# Mutating a nanobody against a GIY-YIG nuclease family protein

The target is a GIY-YIG nuclease family protein from Flavobacteriaceae, possibly a single domain of it.

Target sequence: MKTLYILFSQSANQFYTGMTSDLEERLKKHRAGAYKNAFTKKAKDWEVVLKYHCLHTKDARYLEQFIKRMKSKKFISKVINDPEILTSILQNRF

Starting nanobody: QVQLQESGGGLVQAGGSLRLSCTTSGLTSNNYIISWFRQAPGEEREFVGAIDLRDGSTDYADSVKGRFTISRDNAKNTFYLQMNSLKTEDTAVYYCAADRGAEYRVTKFYDYWGQGTQVTVSS

Predicted starting complex, target first:
């Protein structure tokens, strides 16, 4: 099982989208700067603003790629307020 | 707020079948994943299977695929784990758990747990 997650840094005023099998461990590593070239090294105040749990890795990967391709803070804000948009995206991807 | 209670555990011979129940309260939407876990003495808790209430999809651990099936009753408050072709290595305390499918400000998975029910498979 995989979790799609969206982080927000208030200090950077930016979102980050990723996926993981262990969100708590992944968040600790982002905050610690453990990923050498990661986008999230810009700040230390990353908070999880959305979790979307997927039973299948392919679904989490599809959503991650979809959100990253959109490149839209407006879209991310809409998803955070209505996560059922992500469920609809999965159901309608064909 | 969500509460879960397992029942239906017991003693069964290898090759036999058993159905566990997870009775829930407080599920106010379909924004949940309901999962079964098991734990044998001295071992870490092991994932068995899950149902995503958002779309009805299921997933199972490789060790139980084809033998175990998760279903939900028509009243939507009880989840079943049908266990067929039981083996002695299936002996464990079985737990049902609930976690929100989508959530912000998440600190951990499976925020709500039942008390567990013992399954013993004899040879």

The site centers on the target strand from V48 to C54 and the loop residues L55 and H56 that follow it, with helices nearby. Numbering is sequential along each chain and follows no antibody scheme. Every structure and outcome here reflects a computer prediction of the interface, not an experiment. Each design is made from, and compared with, the best so far, called the incumbent.

## T107Y

T107Y, in CDR3, is computed to be neutral, so the starting design remains the incumbent. The threonine only grazes target E24, and the tyrosine only grazes target E47. Binder E103 gains packing against target K51, but the added ring itself appears to find little to do.

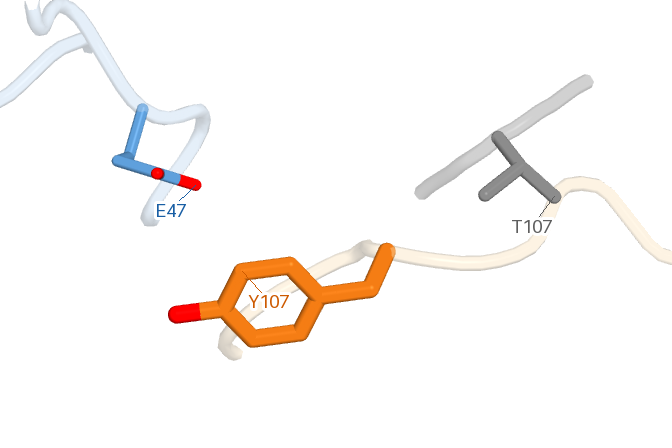
T107Y near target E47, with the old binder laid onto the new pose, the old side chain in gray, the new in orange and the target in blue. These views use one predicted model apiece and draw its polar contacts as dashes; only those that persist from model to model count as bonds in the text.

## D99S+E103A+D111A

Combining D99S+E103A+D111A is expected to reduce affinity. In the incumbent, CDR3 residues D99 and E103 both form salt bridges with target K51, while D111 has no steady target contact. The variant cannot be placed reliably. Losing the acids around the lysine is a plausible cause, though the three effects are not separated here.

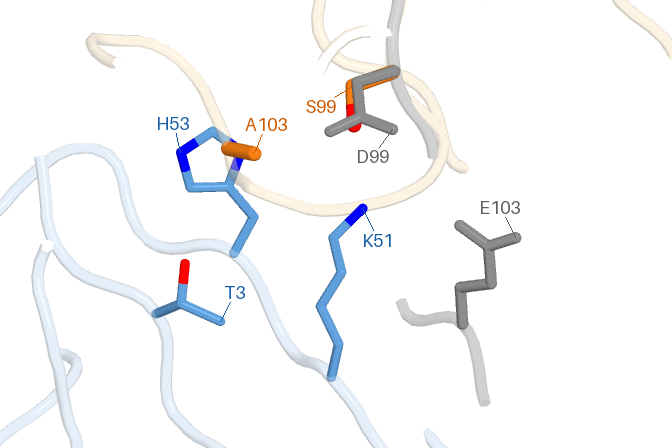
E103A and D99S laid onto the earlier pose, with target T3, K51 and H53.

## D59Y+D99T

D59Y+D99T is computed to be strongly unfavorable. Binder D59, in CDR2, normally lies against target L55 and H56, where a tyrosine may be too bulky, and threonine at 99 lacks the charge that pairs with target K51. With no dependable structure for the variant, either change could be responsible.

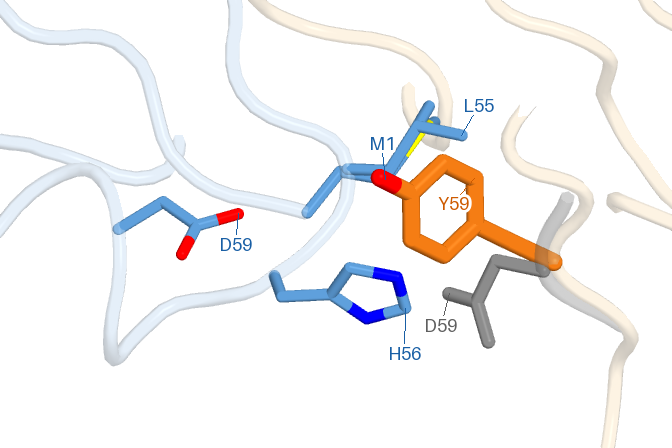
Binder D59Y superimposed on the earlier pose, with target M1, L55, H56 and D59.

## R54I

R54I is expected to reduce affinity sharply. This CDR2 arginine rests against target Y52 and hydrogen bonds to the backbone of target H53. The variant's placement is uncertain, but a short, branched isoleucine has neither the reach nor the side-chain donors of arginine, which probably explains the loss.

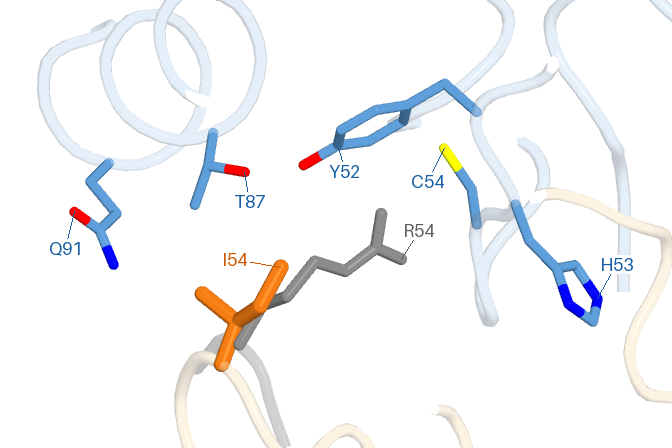
R54I laid onto the earlier pose, with target Y52, H53, T87 and Q91.

## A50V+Y104L+T107H

The computed effect of A50V+Y104L+T107H is unfavorable. Beforehand, CDR2 residue A50 brushes target M1 and L55, binder Y104 packs against target V49, and binder T107 is at the margin. No reliable pose emerges, so crowding at 50, poorer packing at 104 and a disturbed loop at 107 all remain possible.

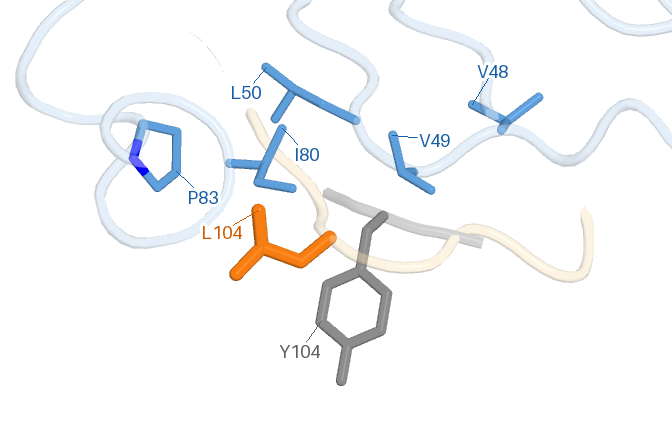
Y104L beside target V48, V49, L50, I80 and P83.

## R100D

A large reduction in affinity is expected from R100D. This CDR3 arginine hydrogen bonds to target K51 through its backbone, as aspartate could in principle also do. The contacts therefore do not explain the result, and the new pose is uncertain. An extra acid beside binder D99 may alter the loop's shape.

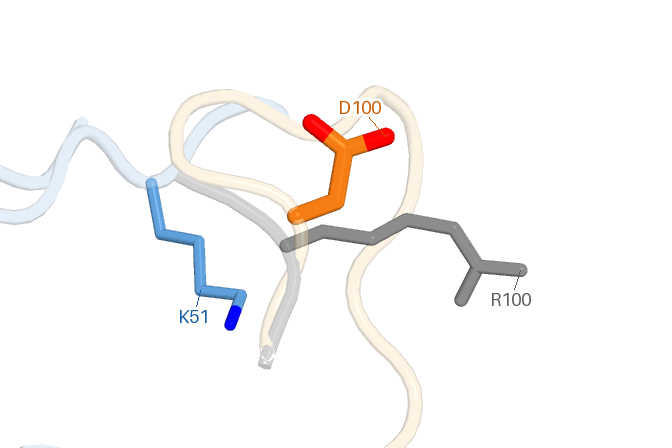
R100D with target K51.

## D111A

D111A alone is computed to be strongly unfavorable. This CDR3 aspartate has no lasting contact with the target, yet the variant has no well-defined pose, suggesting a role in supporting the loop. The earlier triple mutant containing D111A fares less badly, a warning that predicted effects need not add up.

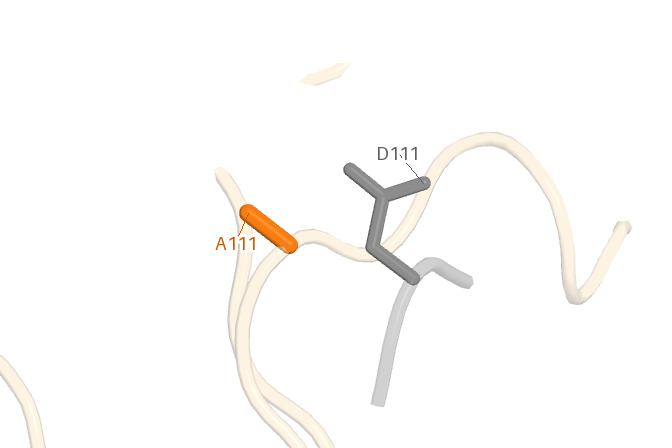
D111A, with no target residue near enough to draw.

## T107V

T107V is expected to reduce affinity greatly. Valine is about the size of threonine but replaces its hydroxyl with a methyl group. The faint original contact with target E24 does not account for this, and the variant is not placed with confidence. Since tyrosine is tolerated, a polar group may matter here.

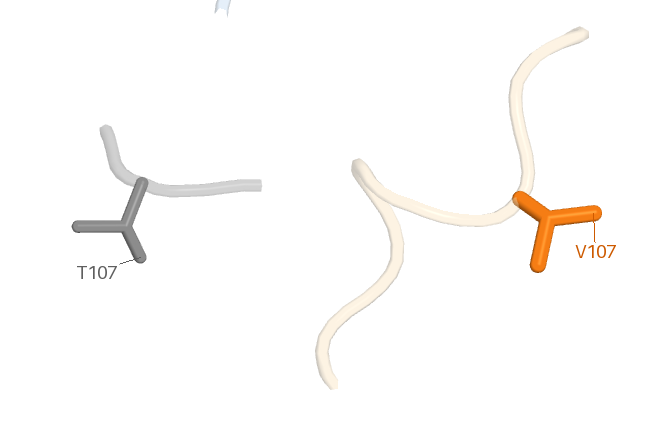
T107V laid onto the earlier pose, with no target residue in drawing range.

## S57Y

In CDR2, S57Y is computed to be highly unfavorable. The serine only skims target L55, and the tyrosine variant settles into no trustworthy pose. The ring may fit poorly beside the target loop, despite the hydrophobic leucine nearby.

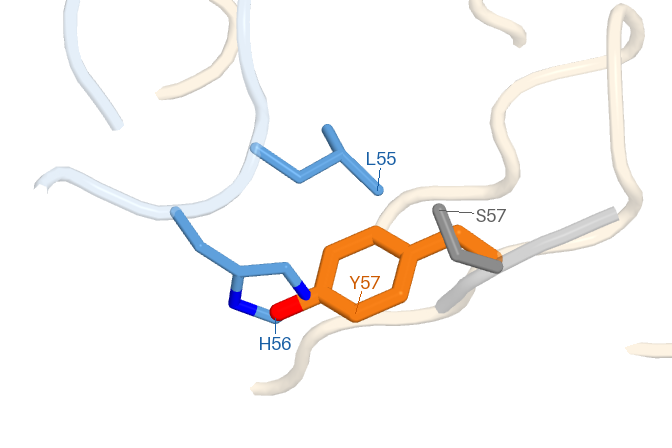
S57Y superimposed on the earlier pose, with target L55 and H56.

## V106Y

V106Y is expected to reduce affinity substantially. The CDR3 valine nestles against target L23 and K51, whose side chains both offer hydrocarbon surface. A tyrosine probably overfills this space, although the prediction is too uncertain to show where it goes.

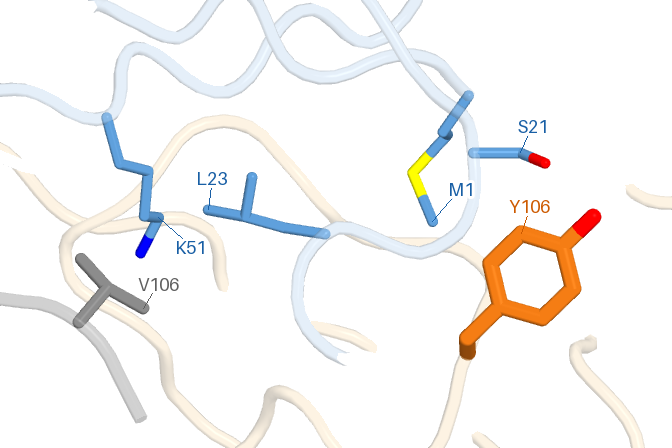
V106Y laid onto the earlier pose, with target M1, S21, L23 and K51.

## S57A

S57A is computed to be unfavorable, though less so than S57Y. Serine's light touch on target L55 explains little, and again the variant lacks a reliable pose. Bulk cannot be the problem with alanine, so position 57 may prefer a hydrophilic side chain.

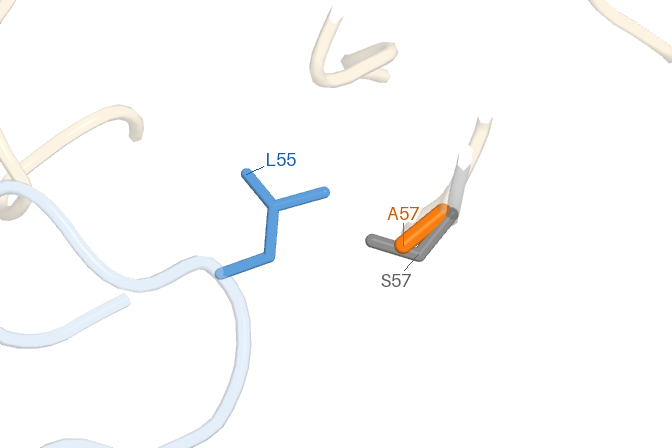
S57A laid onto the earlier pose, next to target L55.

## D99H+K108Y

Together, D99H+K108Y are expected to reduce affinity by a wide margin. Histidine removes the acid that pairs with target K51, while tyrosine replaces a CDR3 lysine that hardly reaches target E24. The new contacts are uncertain, and neither mutation is tested alone. The starting design is still the incumbent.

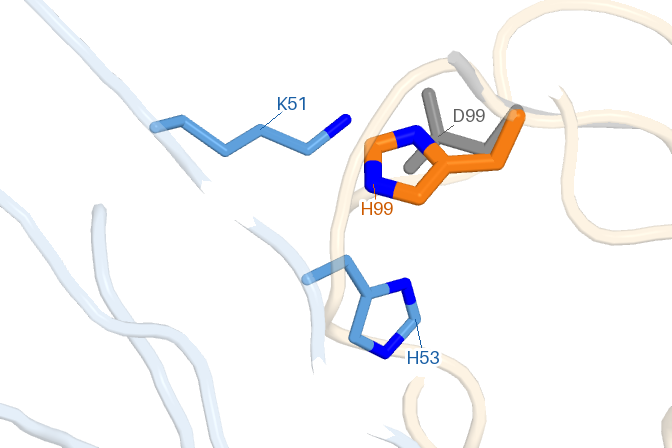
D99H superimposed on the earlier pose, with target K51 and H53.

## S57R+Y104S+R105P

S57R+Y104S+R105P is computed to be strongly favorable and becomes the incumbent. Where serine scarcely met target L55, R57 lies against target H56 and forms a salt bridge with target D59, although it also approaches the positive target residues K58 and R93.

In CDR3, position 104 trades packing on target V49 for contact with target I80, including a hydrogen bond to its backbone. P105 takes over target V49, giving up the arginine's salt bridge to target E47 and backbone hydrogen bond to target V48. Proline's nonpolar ring suits a valine partner and may stiffen the loop.

Elsewhere, binder N31 meets target E84, and binder R54 adds a hydrogen bond to target Y52 and packing with T87. Binder F47, D59 and D99 lose their contacts with target M1, H56 and K51, respectively. The interface seems to shift toward the helices, and no single mutation can claim the gain.

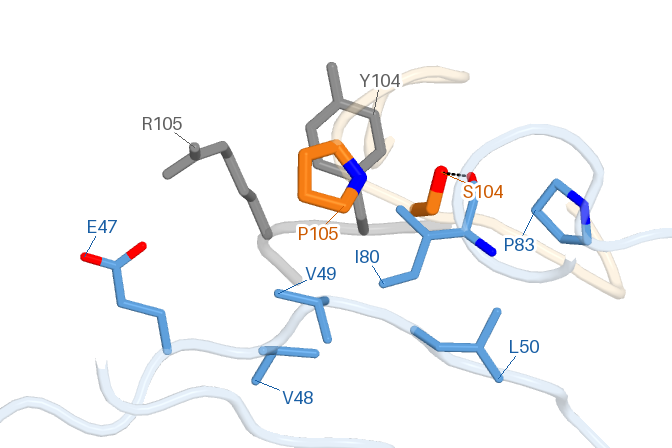
Y104S and R105P with target E47, V48, V49, I80 and P83.

## A102K+T107I

A102K+T107I is expected to reduce affinity severely, leaving the incumbent unchanged. Binder A102 sits against target Y52 and P83, and binder T107 now also touches P83. The variant has no convincing pose. Lysine may be too long for alanine's niche, and isoleucine removes polarity at 107 as valine did, but their shares are unknown.

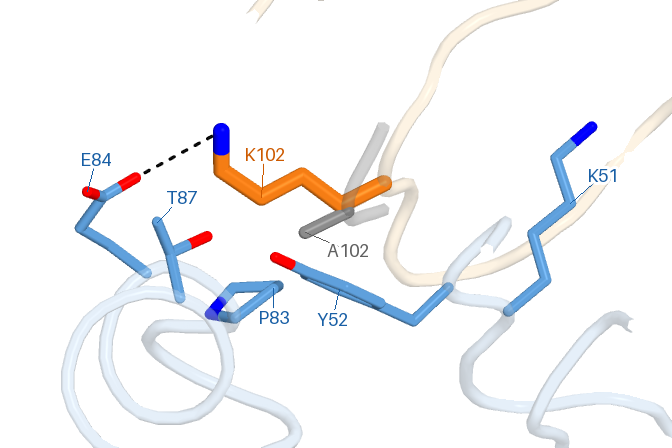
A102K among target K51, Y52, P83, E84 and T87.

## N31Q+D99N

N31Q+D99N is expected to enhance affinity, and both mutations are carried forward. In CDR1, Q31 keeps the packing against target E84. Binder D99, by now hydrogen bonded to target H53, becomes an asparagine that only grazes it. Binder R100 gains a salt bridge with target E84, while binder I33 loses contact with target L55.

Earlier designs that replace D99 all fare poorly, but they carry other mutations and start from a pose in which it pairs with target K51. With that pairing gone, its charge may be dispensable.

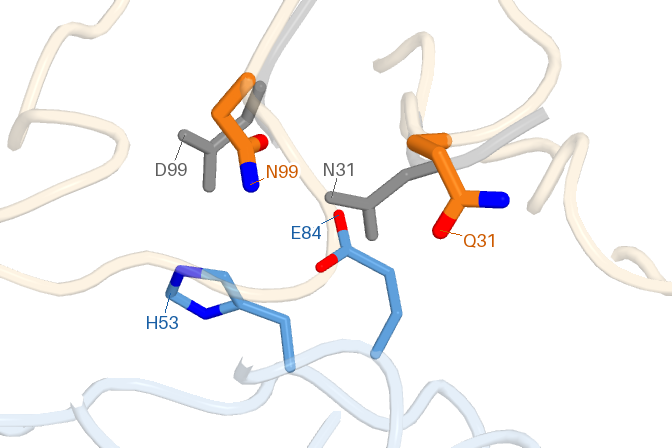
N31Q and D99N with target H53 and E84.

## Y110F

Y110F is computed to be favorable and joins the incumbent. Neither ring at this CDR3 position makes steady contact with the target, so the interface offers no explanation. Removing the hydroxyl might help the loop settle against the nanobody's own surface.

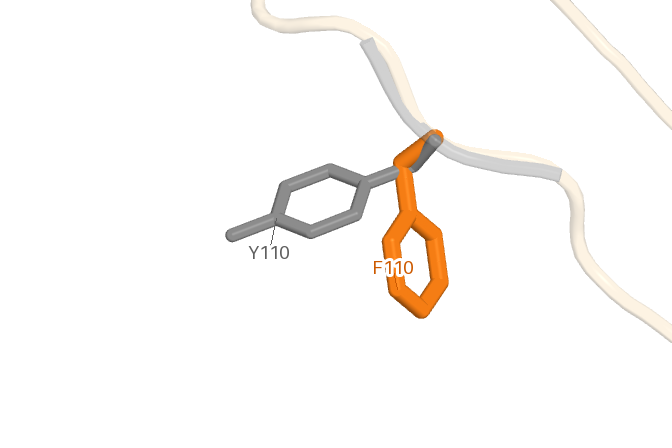
Y110F, with no target residue close enough to show.

## D59E+A102G

Reduced affinity is expected for D59E+A102G, which is not kept. Binder E59 packs against target L55 as the aspartate did. G102 gains a backbone hydrogen bond to target E84 but gives up alanine's packing with target Y52 and P83. Binder F47, back against target M1 in the incumbent, loses that contact. The missing methyl group and glycine's flexibility are plausible costs, though D59E may contribute.

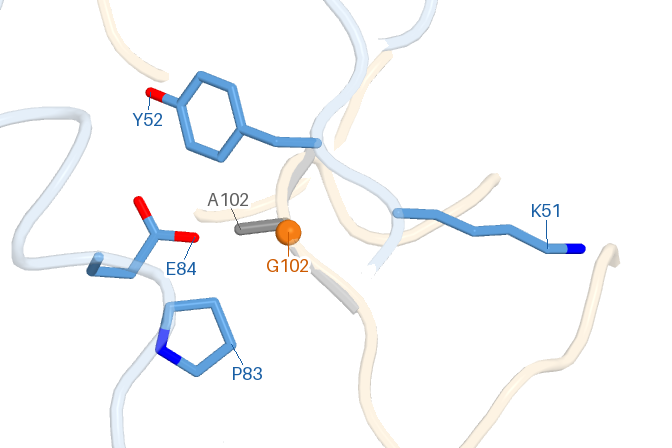
A102G with target K51, Y52, P83 and E84.

## R57N

R57N is computed to be strongly unfavorable. Asparagine still touches target H56 and avoids the like charge of target R93, but cannot form the salt bridge with target D59. Farther away, binder S104 and T107 lose their hold on target I80 and P83. New contacts from binder R54, T58 and E103 to target Q91, H56 and K51, respectively, do not compensate. Polarity alone thus seems insufficient at 57, where arginine's length and charge may steady the whole pose.

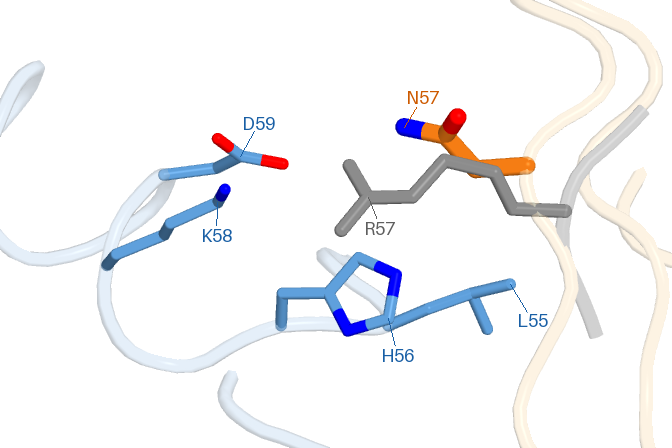
R57N with target L55, H56, K58 and D59.

## The final design

The best design carries N31Q+S57R+D99N+Y104S+R105P+Y110F. Its interface is predicted with confidence, and together these mutations are expected to enhance affinity greatly over the start.

Final sequence: QVQLQESGGGLVQAGGSLRLSCTTSGLTSNQYIISWFRQAPGEEREFVGAIDLRDGRTDYADSVKGRFTISRDNAKNTFYLQMNSLKTEDTAVYYCAANRGAESPVTKFFDYWGQGTQVTVSS

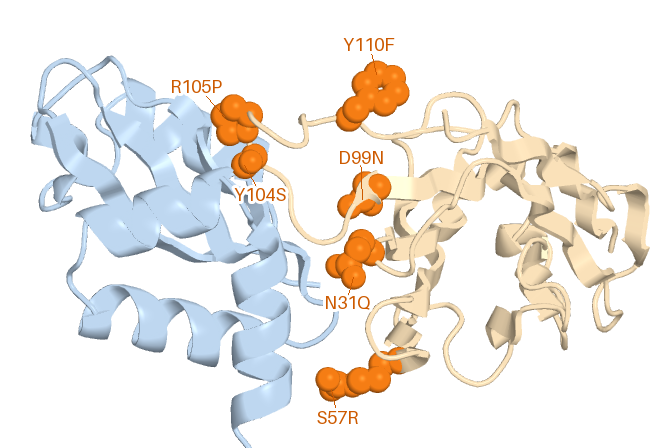
The final complex, with the target in pale blue, the binder in pale orange and the mutated side chains as orange spheres.

## What this target wants from a binder

The predictions favor a CDR3 that pairs with the target strand, with binder G101 and E103 making backbone hydrogen bonds to target H53 and K51. Compact side chains surround this pairing: alanine at 102 against target Y52 and P83, serine at 104 against target I80, proline at 105 against target V49 and threonine at 107 against target P83. The aromatic binder F109 covers target V48, V49 and K51.

In CDR2, the predictions favor two arginines, each supported by a single substitution. Binder R54 engages target Y52, H53 and T87, while binder R57 reaches target H56 and D59. Glutamine at 31 with asparagine at 99, and phenylalanine at 110, are favored for less clear reasons.

The predictions argue against shortening either arginine and, more tentatively, against lysine or glycine at 102 and a purely nonpolar residue at 107. In the starting design they also disfavor a large ring at 106, an acid at 100 and alanine in place of D111, so even residues that make no steady target contact deserve care.